# Tuning a minibinder against a YbhB/YbcL family protein

The starting design is a helical, 68-residue minibinder that sits against a loop-rich surface of a YbhB/YbcL family Raf kinase inhibitor-like protein from Eubacteriales. Every structure and binding outcome here is computed, with nothing measured experimentally.

Target sequence: MINNYELQVRCIGLENNDIFPLENTGRGKDISPAFEFENLSPMAKTIAITLEDIKHPLFKNFTHWVIWNIPASKNIIGAIPHGKNVGILNNAIQGIAYGWHKYAGPKPPKGKQHQYRFTIYVLDNILSLSPNSTKRKFIKAARNHILQQATVIGRFE

Starting binder: DEEAARRTANRLRRLLRAYGFSRKTTAKSKRIVLNAWDDDAEEKLERHLDRIRSREQAQALVDLLFSQ

On binder helix 2, R31 and N35 lie against target W100, while I32 and A36 cover target F62. The binder's D38 hydrogen-bonds to the backbone of target K60, and helices 3 and 4 gather around target L58 and F59. At the binder's tail, S67 rests against target P57 and P109, and Q68 uses its backbone to hydrogen-bond with target H64, K107 and Y116.

Each variant is compared with the parent sequence, meaning the best design so far. Residues belong to the binder unless marked as the target's.

## L61F and L64G

Together, L61F and L64G are predicted to be tolerated, with no clear gain, so the parent sequence stays. Glycine gives up the contacts with target H56, P57 and L58, while F61 settles against target L58. The larger ring may compensate for the missing leucine, though other contacts shift too.

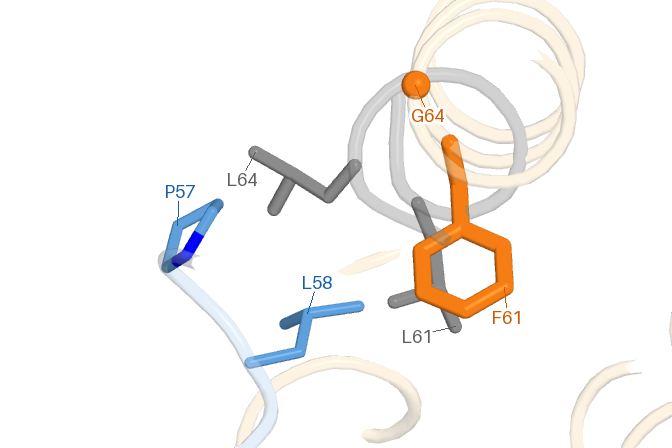
L61F and L64G near target P57 and L58, with old side chains gray, new ones orange and target residues blue. Only one of the repeated predictions is pictured each time, with dashes for its possible hydrogen bonds; only those that persist from model to model count as bonds in the text.

## N35K and L45F

The pair N35K and L45F is predicted to weaken binding. N35 normally touches target I96, A97 and W100, whereas L45 only grazes target L58. The variant cannot be placed reliably, so neither change can be singled out.

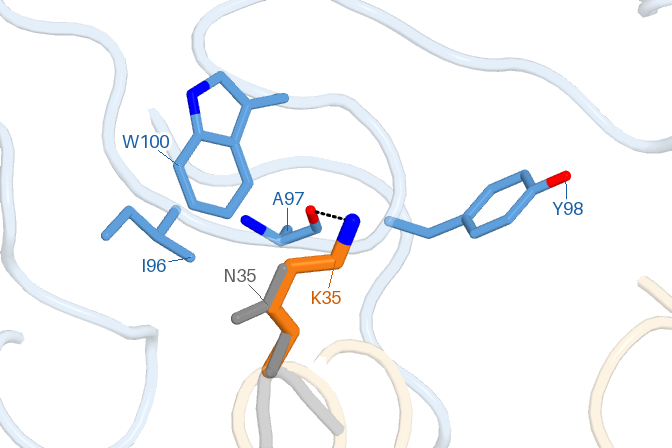
N35K beside target I96, A97, Y98 and W100.

## K28E and N35Y

With K28E and N35Y, the modelled interface improves, and both are carried forward. Tyrosine loses asparagine's hydrogen bond to the backbone of target A97 but extends the packing to target Y98. A broad ring plausibly suits this aromatic patch. E28 makes no lasting contact, although its contribution is not tested separately.

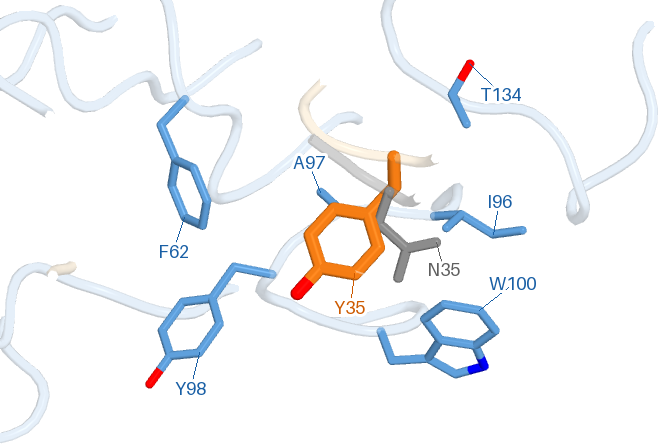
N35Y among target I96, A97, Y98 and W100.

## R31M and Y35R

Introducing R31M and Y35R is predicted to impair binding. M31 lets go of target W100, and R35 no longer reaches target Y98. Reduced coverage of these rings may outweigh the gains elsewhere, which include a salt bridge from E2 to target K137.

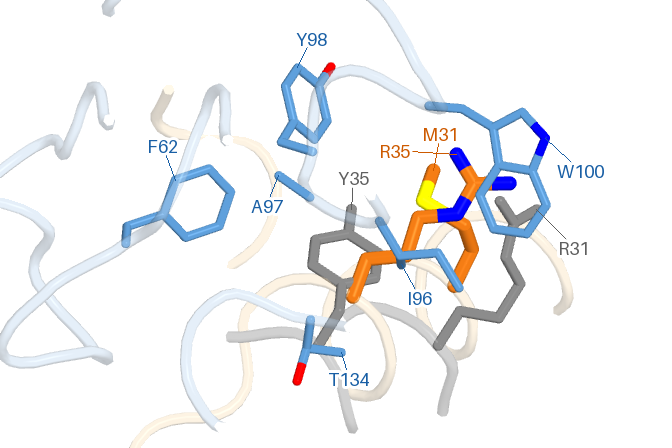
R31M and Y35R near target I96, A97, Y98 and W100.

## S67A

On its own, S67A is predicted to be damaging. Alanine keeps the backbone hydrogen bond to target H56 and the packing against target P57 and P109, while Q68 slips off target F62. The serine hydroxyl seems to matter, but the contacts at position 67 do not show why.

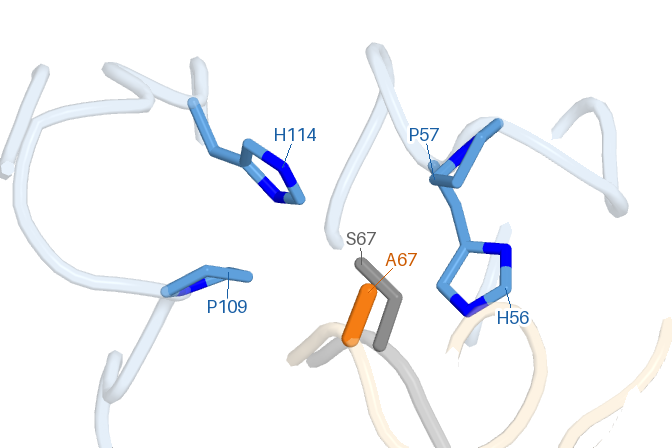
S67A beside target H56, P57, P109 and H114.

## R31M, V33T and S67G

When R31M, V33T and S67G are combined, the modelled interface deteriorates sharply. M31 retains target W100 this time, and position 33 stays peripheral, but G67 only brushes the target residues that serine held. Glycine may leave the tail too flexible, though the other changes could contribute.

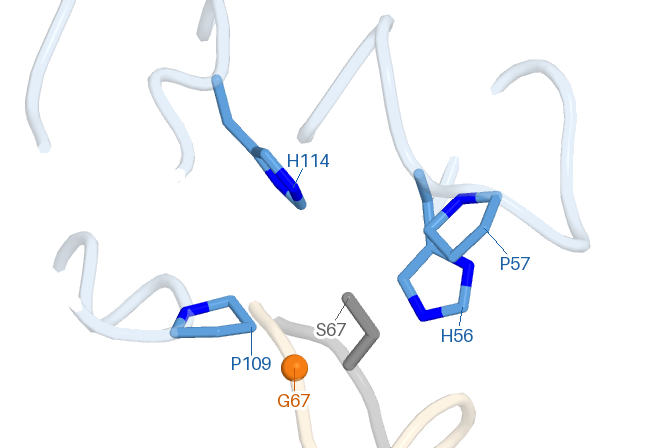
S67G with target H56, P57, P109 and H114.

## Q68E

The change Q68E is predicted to weaken binding. Glutamate keeps the hydrogen bonds to target H64, Y98 and Y116. It loses target F62, however, and rests against target K107 without the former backbone-to-backbone bond. A negative charge may be poorly accommodated among these rings, even with a lysine nearby.

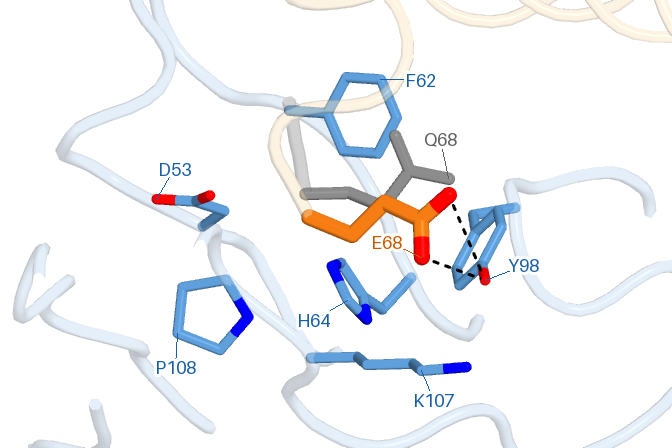
Q68E among target D53, F62, H64, Y98 and K107.

## D38K and L64P

Pairing D38K with L64P is predicted to impair binding severely, and no dependable bound arrangement emerges. In the parent sequence, D38 bonds to the backbone of target K60, and the L64 backbone bonds to target H56. Either reversing the charge or putting proline into helix 4 could disrupt this fit.

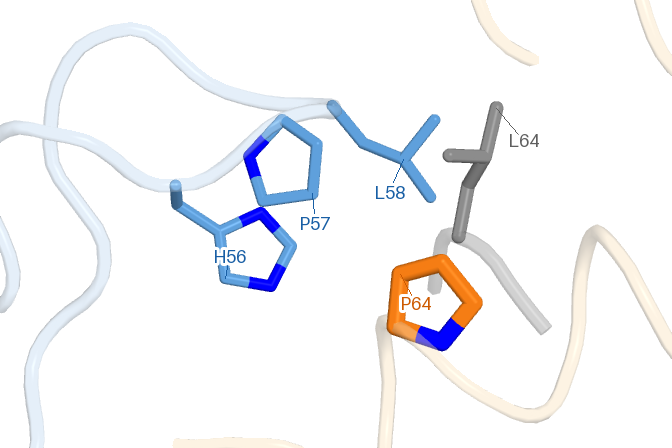
L64P next to target H56, P57 and L58.

## A36Q, D40Q and Q68I

The combination of A36Q, D40Q and Q68I is predicted to strengthen binding and becomes the parent sequence. Q36 still covers target F59 and F62 but also reaches target T63, bonding to its backbone. Q40 now lies against target K60.

I68 gives up the hydrogen bond to target Y98 while keeping the tail's backbone bonds and packing against target F62, Y98 and K107. A hydrophobic side chain seems to suit that spot, but the gain belongs to the three changes jointly.

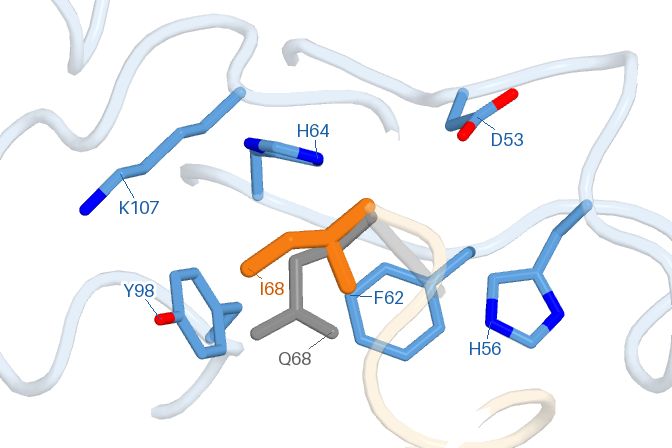
Q68I among target F62, H64, Y98 and K107.

## Q36T, L65Q and I68T

Making Q36T, L65Q and I68T together is predicted to be highly damaging. The variant has no trustworthy pose to inspect. Threonine offers less reach at 36 and less hydrophobic surface at 68, while L65Q puts an amide where leucine met target L58 and F59. Any of these could be costly.

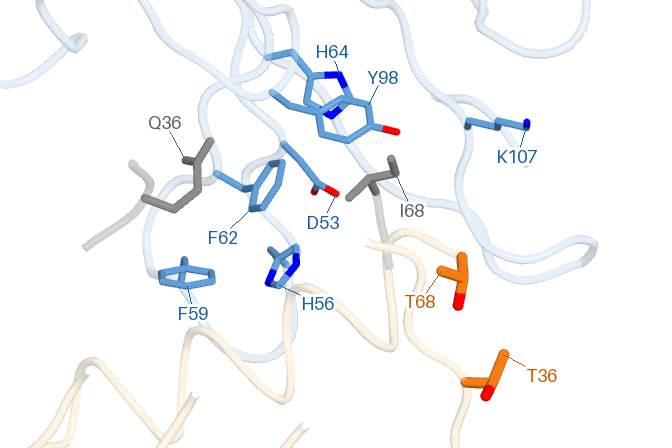
Q36T and I68T overlaid on the parent's pose, near target F59, F62, H64 and Y98.

## L65Q

Taken alone, L65Q is predicted to weaken binding greatly, again leaving the binder's placement uncertain. This change is therefore enough to cause a large loss without the threonines. The likely reason is that target L58 and F59 need a nonpolar partner here.

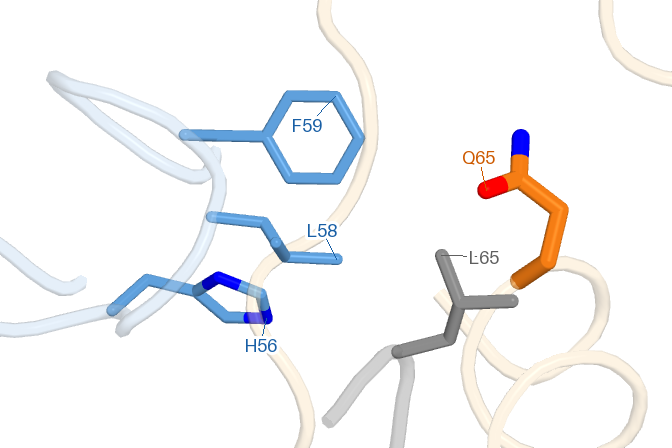
L65Q overlaid on the parent's pose, beside target H56, L58 and F59.

## Q36E and D38Q

With Q36E and D38Q, the modelled interface deteriorates markedly. E36 loses target F59 and still bonds to target T63, but no longer to its backbone. Q38 switches from the backbone of target K60 to that of target N61. Glutamate lacks glutamine's hydrogen-bond donor, which may matter, although the two effects cannot be separated.

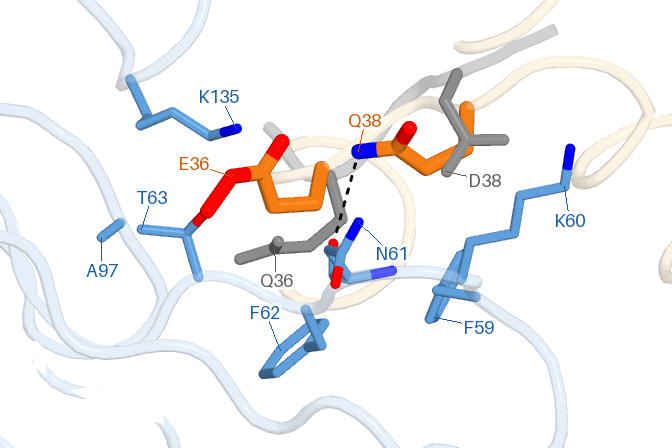
Q36E and D38Q along target F59, K60, N61, F62 and T63.

## R31H

The single change R31H is predicted to impair binding strongly, with no reliable placement of the binder. Arginine's long, cationic side chain is well suited to lying against the ring of target W100. Histidine, shorter and mostly neutral, probably cannot reproduce that contact.

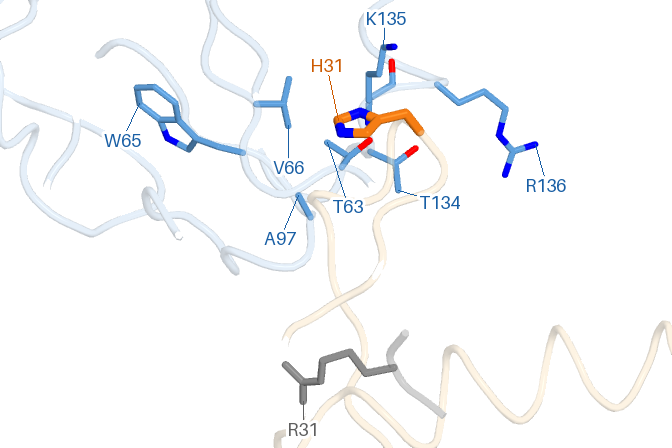
R31H overlaid on the parent's pose, with target T63, W65, A97 and T134.

## I68L

Swapping isomers through I68L is predicted to be very damaging, and the binder finds no convincing pose. Since both residues are similarly hydrophobic, shape is the likely issue. Leucine branches farther from the backbone and may fit poorly against target F62, Y98 and K107.

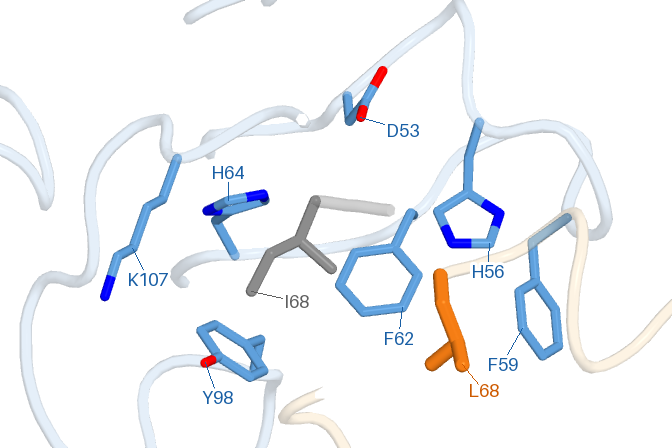
I68L overlaid on the parent's pose, among target F62, H64, Y98 and K107.

## D38G

The D38G variant is predicted to weaken binding. Removing the side chain eliminates its hydrogen bond to the backbone of target K60, and I68 also loses its packing against target K107. Aspartate may help fix the loop between binder helices 2 and 3 against the target.

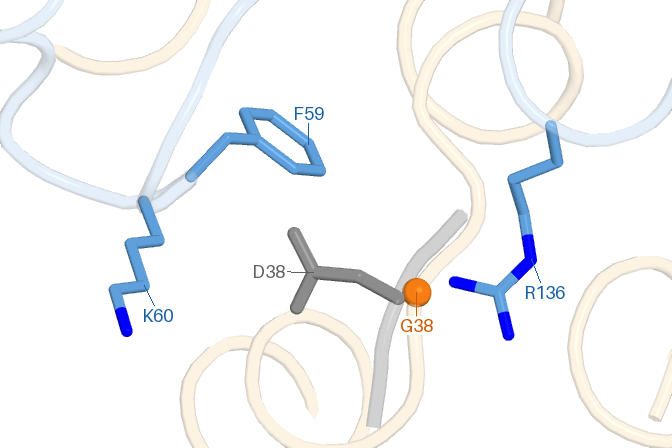
D38G near target F59, K60 and R136.

## L64A

Trimming a side chain with L64A is predicted to be advantageous, and the change joins the parent sequence. Alanine gives up target P57 but keeps target L58 and the backbone bond to target H56, while Q40 gains a bond to the backbone of target L58. The smaller residue may let the binder settle better while still supporting helix 4.

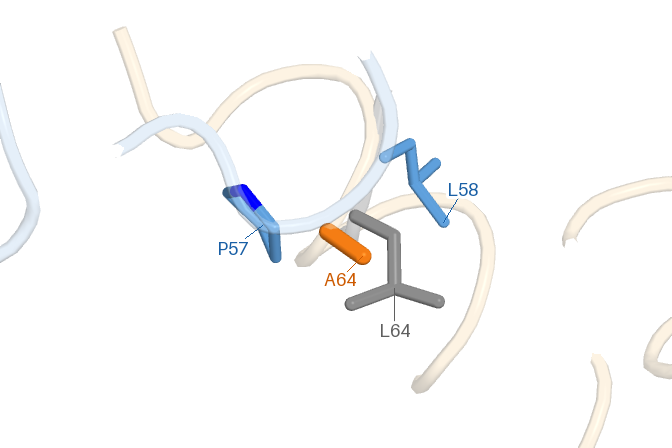
L64A beside target P57 and L58.

## I52M and S67A

Adding I52M and S67A is predicted to weaken binding substantially, and the bound arrangement becomes uncertain. I52 has no persistent target contact, whereas S67 hydrogen-bonds to target H114 in this parent sequence. Losing the hydroxyl is a plausible cause, but methionine could also disturb the binder's fold.

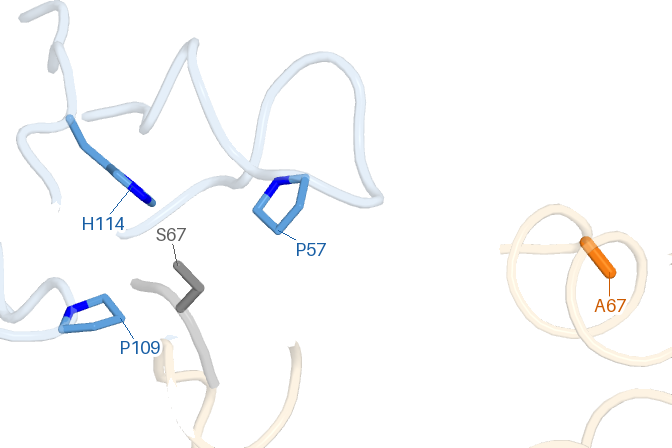
S67A overlaid on the parent's pose, near target P57, P109 and H114.

## A41G and S67A

Under A41G and S67A, the modelled interface deteriorates considerably. G41 largely withdraws from target F59, and A67 loses the bonds to target H56 and H114. D38 and Q40 also lose their target hydrogen bonds, suggesting that glycine loosens the start of helix 3.

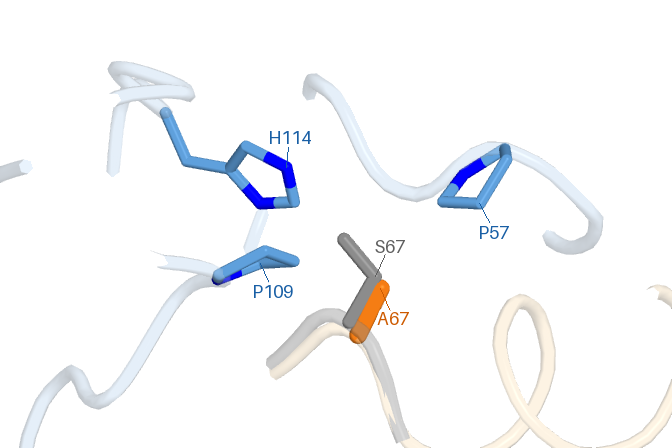
S67A with target P57, P109 and H114.

## W37L, A41G and S67A

Combining W37L, A41G and S67A is predicted to impair binding heavily. L37 picks up target F59, but G41 disengages and A67 again lacks serine's hydrogen bonds. R31 also leaves target W100, and D38 releases target K60. The new packing apparently cannot offset losses spread across the interface.

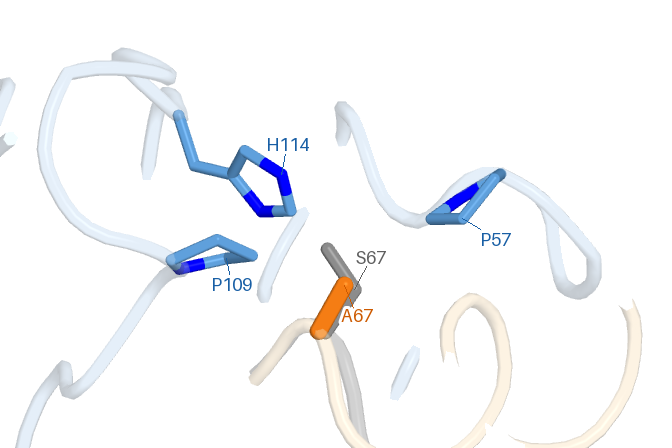
S67A next to target P57, P109 and H114.

## The resulting design

The best design carries K28E, N35Y, A36Q, D40Q, L64A and Q68I. It is predicted to bind far better than the starting design, and its interface is modelled with confidence.

Final binder: DEEAARRTANRLRRLLRAYGFSRKTTAESKRIVLYQWDDQAEEKLERHLDRIRSREQAQALVDALFSI

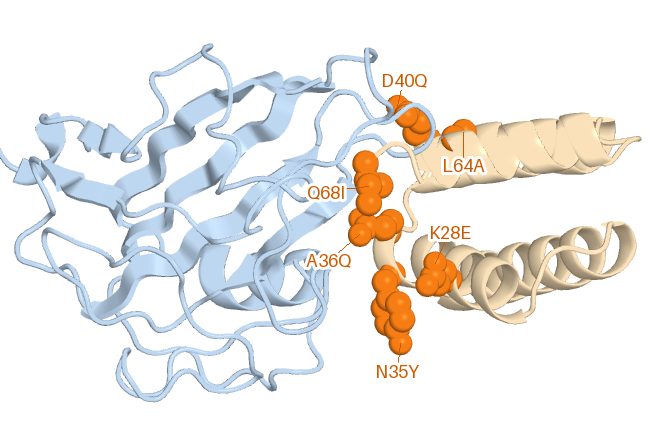
The final complex, with the target pale blue, the binder pale orange and side chains that differ from the start shown as orange spheres.

## What this target wants from a binder

The predictions favor nonpolar cover over target L58, F59 and F62, supplied by I32, A41 and especially L65, with a small alanine at 64. Beside target W100, they favor a long arginine at 31 and an aromatic tyrosine at 35.

Around that packing, the preferred design reaches the target's backbone with hydrogen bonds from Q36, D38, Q40 and K44. Its tail works the other way round, offering its own backbone to target H56, H64 and Y116. The modelled fit there is best with serine at 67 and isoleucine at 68.

The predictions argue against glutamine at 65, histidine at 31, glutamate or leucine at 68, and removal of the D38 side chain or S67 hydroxyl. Proline at 64, glycine at 41, glutamate at 36 and positive residues at 35 also look unfavorable, though each appears only alongside other changes.